# A helical minibinder against a bacterial Ig-like protein

Our target is a bacterial Ig-like domain-containing protein, or possibly one domain of it. Its site is mostly loops and strands, where glycines, prolines and other nonpolar residues lie beside an acidic patch.

Target sequence: MKRAAVWLVFVAYFAWGCGDDGDGNSLSRPQITATPTATSTVQPTPSPTPQAAQHDHILLGSHHAGGGELMAHFDFAQGFAELTDQQCIGGQGDACAGGTIVYSGTSPAFETVGDEDAEEHLQPLLPGTRVRLEIVAIDAGVQVQFGGVVLDRAGQSVVLGDAPFHVHGTWQLVLSASVDPTHGSYAVTFRFVAEGSTYEPSSPYTLRLAVADDHHAAALASGG

Our starting binder, 64 residues long: SLSPAEIIQILLELLKNPDLTPEQKEEIYKLIAVYHREVMDQIYEEHPERFSEESLRRWRRRQQ

Predicted structure:
Amino acid sequence: MKRAAVWLVFVAYFAWGCGDDGDGNSLSRPQITATPTATSTVQPTPSPTPQAAQHDHILLGSHHAGGGELMAHFDFAQGFAELTDQQCIGGQGDACAGGTIVYSGTSPAFETVGDEDAEEHLQPLLPGTRVRLEIVAIDAGVQVQFGGVVLDRAGQSVVLGDAPFHVHGTWQLVLSASVDPTHGSYAVTFRFVAEGSTYEPSSPYTLRLAVADDHHAAALASGG
Amino acid sequence: SLSPAEIIQILLELLKNPDLTPEQKEEIYKLIAVYHREVMDQIYEEHPERFSEESLRRWRRRQQ
């Protein structure tokens, strides 16, 4: 049974080695950039940008269908893990004096792509591919929590899921209350590894963490 | 009869042949991609909860 099936596939491959996948690229098209340059000549504080949609997910895929290097797409140059929440631990008053502040957020999430995106050049992962997030380097005070596992040093890893998945974790920055997070630089470098599969590990990616509310730290420091 | 997933497994086994040329590997990858799209379409239909809303909207538009 399996020998006959293998023979048919083998013959069909060598007989028809011409690709007939041209329709995988039928894109609709026109990238009307809605926002590229609406110039404002008034001095507005911020122009509206679609940054939230671009920075909500780290997209995962592979170079080849069923093989090659794992790959991720995210605006690592301008994007960051947005820390929208904070909690004082062990400190006094509004400034959390003498205490520790935990800054945290759940964006971006990790999402495996469901089909090829021609502009991103990512192929979907084979269903059931188990992907791990592996820490390559991580700044002091930075933590990544996923599935109840805390990652805070190089070499640690955690399973993100079995493809396809769309999952959130928690990005955290733990600092003394005397430290202004806006005066520092905080990042984590990680790569993706597939367990027991044909995929090769990804290149490393570096994600910055930043306090999303421009006055959170100032409000805590000023007591106000 | 072979499912798309079974065909993909056979093609992945063919990729283990060390004598393949780069051109032959590329053709096998293209064929894998064809069958993989069929598998992914089935997963979209049967397990939409595994995808973001944006991914589902893109997939539905592509099906038209």

Every structure and outcome here is computed by a model, not measured.

At the start, the binder's helix 2 runs along the target's H64, A65, G114, P124 to P127 and P164. The loop after it reaches the target's E111, and helix 3 forms salt bridges with the target's D115 and D117. Each mutant is made from the best design so far and compared with it.

## Along helices 1 and 2

We begin with K30E, at a helix 2 lysine with no lasting hold on the target. Given this edit, the model expects improved binding, so we keep it. The glutamate makes no stable contact either, but the binder repositions, bringing its I10 and L11 against the target's F10 and F14. The benefit is probably indirect, perhaps through the change in charge.

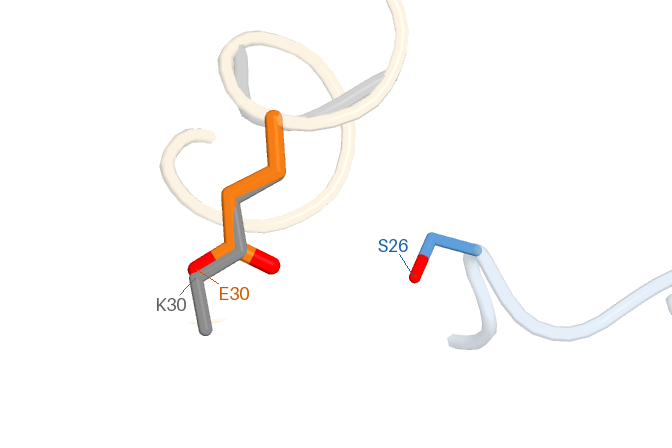
K30E near the target's S26, with the old side chain gray, the new one orange and target residues blue. In every panel, a dashed line is a polar contact in that particular model; a bond that most other predictions lack is treated as absent in the text.

Next we pair E27G with Y29K in helix 2. E27 has no regular partner, while Y29 rests against the target's H64 and G67. With these edits, predicted affinity falls sharply. K29 only grazes the target's H64 and A65, and the binder's L12 moves from the target's G66 to L126. The new phenylalanine contacts disappear too. Losing the ring may cost packing, and glycine may loosen the helix.

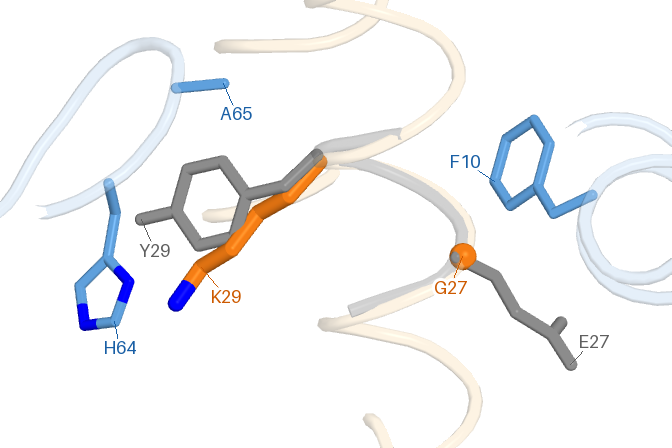
Y29K and E27G, with the target's F10, H64 and A65.

Now take E27Y, V39S and Y44H. E27 is free, V39 sits on the target's P127, and Y44 on its G114. The model places this mutant far below the best design so far. Y27 finds the target's A12 and H44 still meets G114, but S39 hardly reaches P127, and the phenylalanine contacts go. A small polar serine plausibly suits a proline ring poorly, though we cannot single it out.

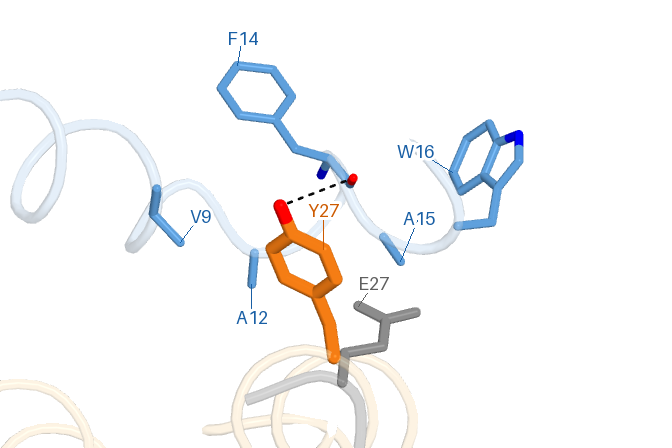
E27Y, with the target's V9, A12, F14, A15 and W16.

M40L changes a helix 2 methionine that spans the target's G114 and P124. The predicted interaction loses strength. Leucine keeps P124 but misses G114, and the binder loses both its phenylalanine contacts and the hydrogen bond from H36 to the target's P124 backbone. The shorter, branched side chain may fit less well in this setting.

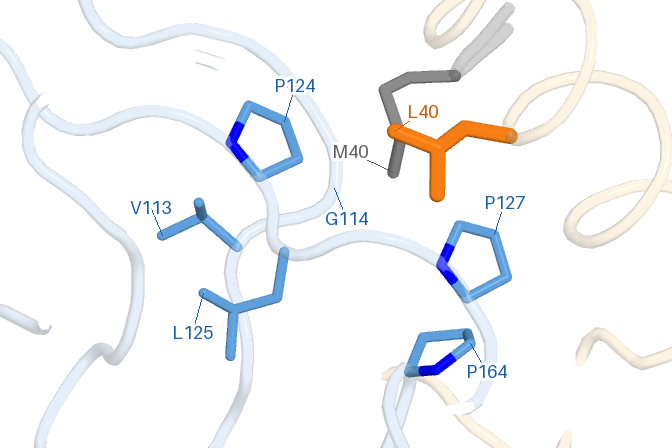
M40L, with the target's G114, P124, P127 and P164.

In helix 1, E6W replaces a glutamate with no consistent target contact. Its computed effect on binding is detrimental. The tryptophan reaches the target's V11, but the binder's I10 and L11 leave the phenylalanines, apparently a poor trade.

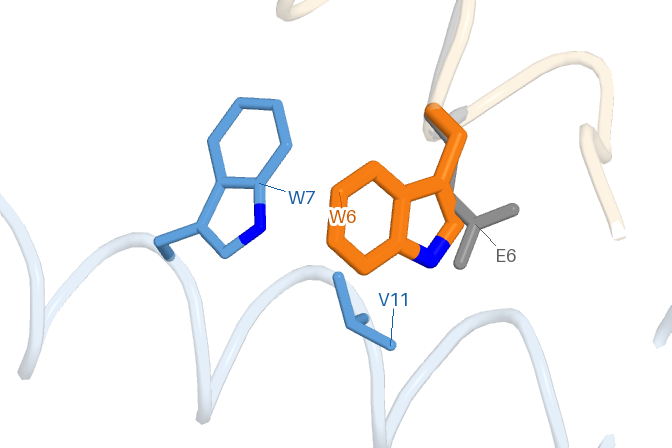
E6W, with the target's W7 and V11.

Back in helix 2, we combine Y35H and R37I. Y35 has no regular partner, and R37 just brushes the target's D115. Given these edits, the model expects greatly diminished binding. Neither new residue engages the target, and the binder's L11 leaves the target's F14. Such small contact changes do not explain so large a drop.

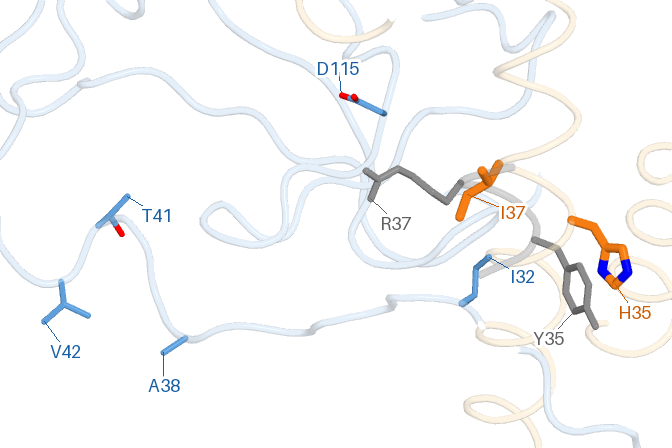
R37I and Y35H, with the target's I32, A38, T41, V42 and D115.

## Around the target's prolines

Our next mutant carries Q9E, V39A and F51S. Q9, in helix 1, is free; V39 lies on the target's P127, and the loop residue F51 on its P164. Predicted affinity falls steeply. The model cannot place this binder reliably, so we have no new contacts to read. Shrinking both proline partners probably removes important nonpolar surface, though Q9E may contribute.

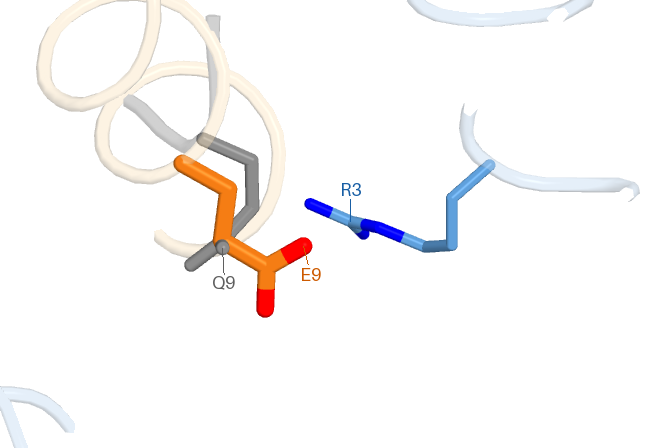
Q9E on the earlier design's pose, with the target's R3.

Consider H36N with E54Y. H36, in helix 2, hydrogen-bonds to the target's P124 and L125 backbone and leans on P124, L126 and P127. E54, in helix 3, skims the target's Q51 and Q54. The model ranks this mutant above the best design so far, and both edits go forward. N36 retains just the P124 hydrogen bond, Y54 has no stable partner, and the binder's M40 leaves P124. The phenylalanine contacts also vanish, so they seem dispensable. A compact amide may suit the exposed backbone, but the contacts explain little, and neither edit can claim the credit.

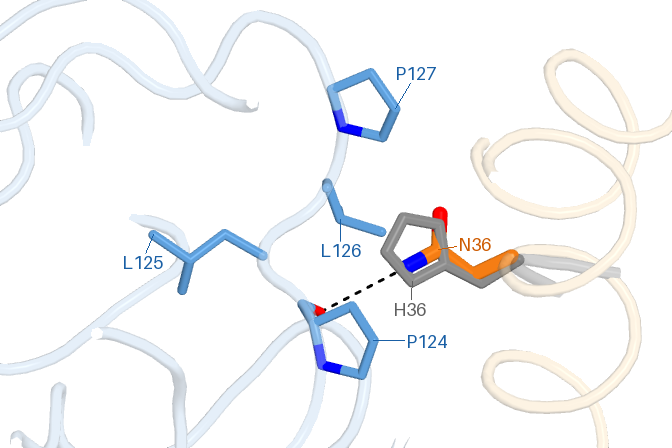
H36N, with the target's P124, L125, L126 and P127.

We now try Y29K alone, replacing the tyrosine that lies against the target's H64. The modelled interaction weakens. Lysine still reaches H64, which suggests that a flexible, charged chain is a poor substitute for a broad ring here.

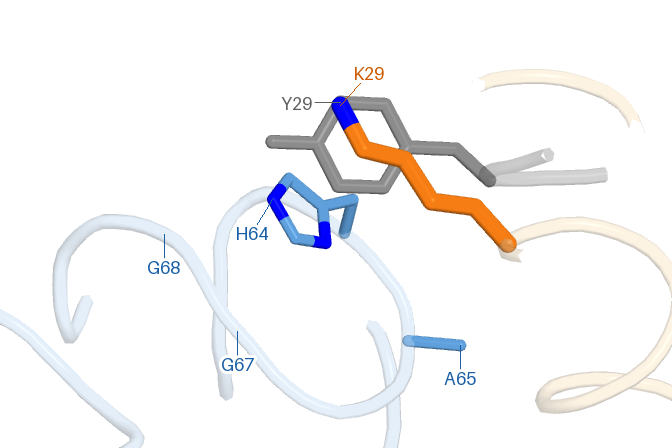
Y29K, with the target's H64, A65, G67 and G68.

## From helix 2 into the binder's loop

Here we combine I43Y, Y44R and S52G. I43 contacts the target's P127 and P164, and Y44 its G114. S52 hydrogen-bonds to the target's E111 through both backbone and side chain, and touches H166. The predicted effect is unfavorable. Y43 keeps both prolines, R44 bonds to the G114 backbone and forms a salt bridge with D115, and the binder's R50 gains hydrogen bonds to the target's backbone. But G52 keeps only its backbone bond to E111. The lost hydroxyl, or the extra bulk at 43, may outweigh the additions.

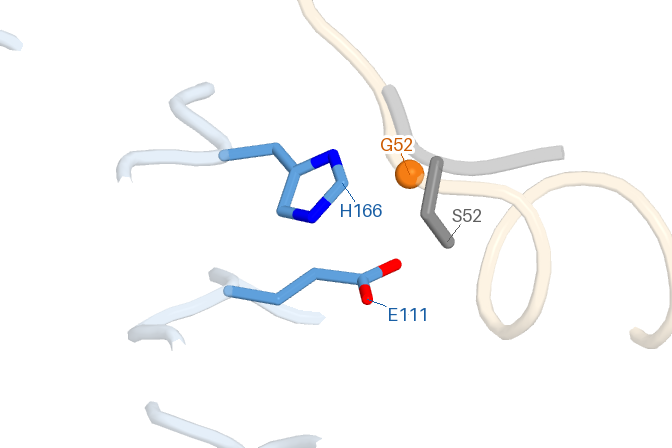
S52G, with the target's E111 and H166.

Then come E27Q, M40L and E45V, all in helix 2. E27 and E45 are free, while M40 now touches the target's G114, P127 and P164. Given these edits, the model expects stronger binding, and we keep all three. L40 settles on the target's P124 and P127, Q27 grazes its Y13, and V45 stays unengaged. M40L alone hurt earlier, so leucine may fit better alongside N36, or removing two negative charges may help near an acidic target.

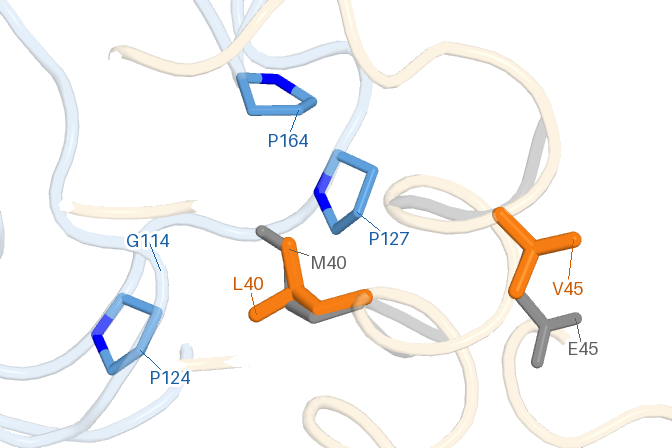
M40L and E45V, with the target's G114, P124, P127 and P164.

## The edges of the interface

I28A trims a helix 2 isoleucine that has no lasting target contact. Predicted affinity holds about steady, and we do not keep the edit. Alanine is equally unengaged, although the binder's L14 now meets the target's W7. Bulk at 28 seems to matter little.

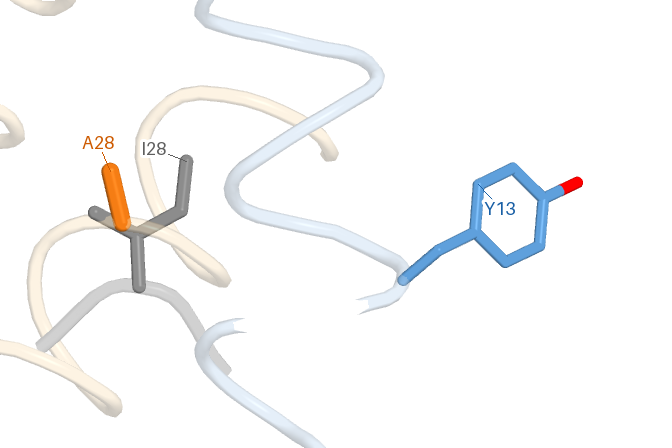
I28A, with the target's Y13.

Next are I7F, Q27E and Y44F. I7, in helix 1, is free; Q27 skims the target's Y13, and Y44 rests on its G114. The model puts this mutant roughly level with the best design so far, which stays. F7 finds no partner, E27 brushes the target's W16, and the binder's S55 gains a hydrogen bond to the target's E111. F44 still covers G114, so the tyrosine hydroxyl looks optional.

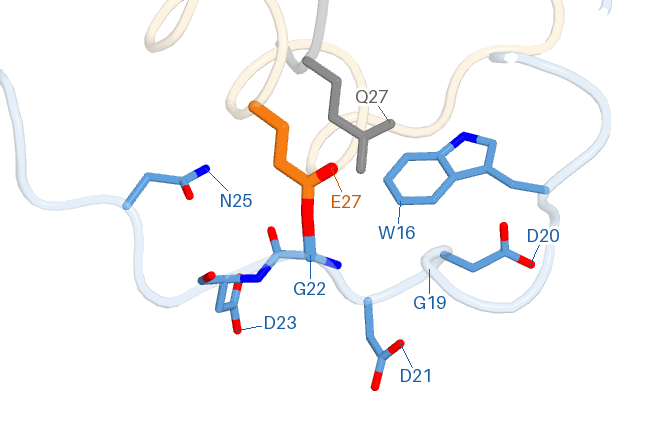
Q27E, with the target's W16 and G19 to D23.

Now Y44R by itself replaces that ring on the target's G114. The computed interaction keeps about the same strength, so tyrosine stays. R44 again bonds to the G114 backbone and pairs with D115, while the binder's R50 gains bonds to the target's backbone at D162 to P164. These polar contacts may merely offset the lost ring and the water they displace. That points to I43Y or S52G for the earlier loss, although the background has changed.

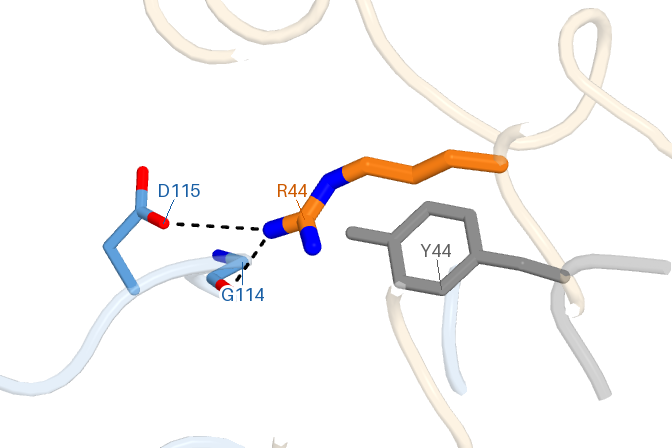
Y44R, with the target's G114 and D115.

We turn to E23Y with A33P, in helix 2. E23 is free, and A33 lightly touches the target's A65 and Q123. The predicted effect is strongly detrimental. Y23 finds nothing, while P33 presses against A65 and the binder's Y29 reaches the target's G67. Proline lacks the backbone NH that a helix relies on, so distortion is the likely cause, though it is not tested alone.

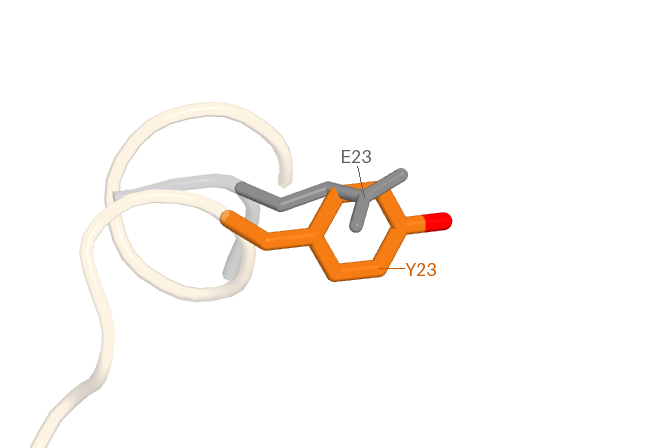
E23Y, with no target residue close enough to draw.

## What this target wants

The best design overall carries E27Q, K30E, H36N, M40L, E45V and E54Y. Its predicted binding is far better than that of the start, and the model is confident in its interface.

Final sequence: SLSPAEIIQILLELLKNPDLTPEQKEQIYELIAVYNREVLDQIYVEHPERFSEYSLRRWRRRQQ

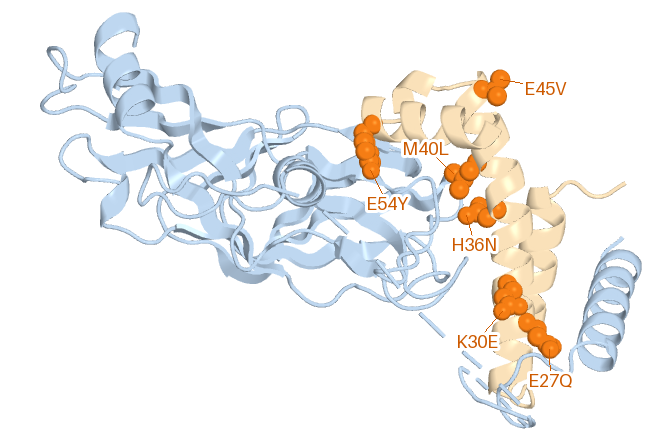
The final complex, with the target pale blue, the binder pale orange and the changed side chains as orange spheres.

The predictions favor nonpolar side chains at binder positions 39, 40, 43 and 51, covering the target's P124, P127 and P164. They favor tyrosine over lysine at 29, against the target's H64, with the binder's I8, L12 and I32 covering the target's L126, G66 and A65.

Polar anchors complete the modelled interface: the binder's N36 to the target's P124 backbone, R50 to H166 through their backbones, S52 to E111, and R62 to D115. Binder position 44 appears to accept tyrosine, phenylalanine or arginine. Glutamate is favored over lysine at 30, even without direct contact.

Mostly on the evidence of combined edits, the predictions argue against shrinking the proline partners, stripping S52 of its side chain, or putting glycine or proline into helix 2. And an added contact does not by itself promise better predicted binding.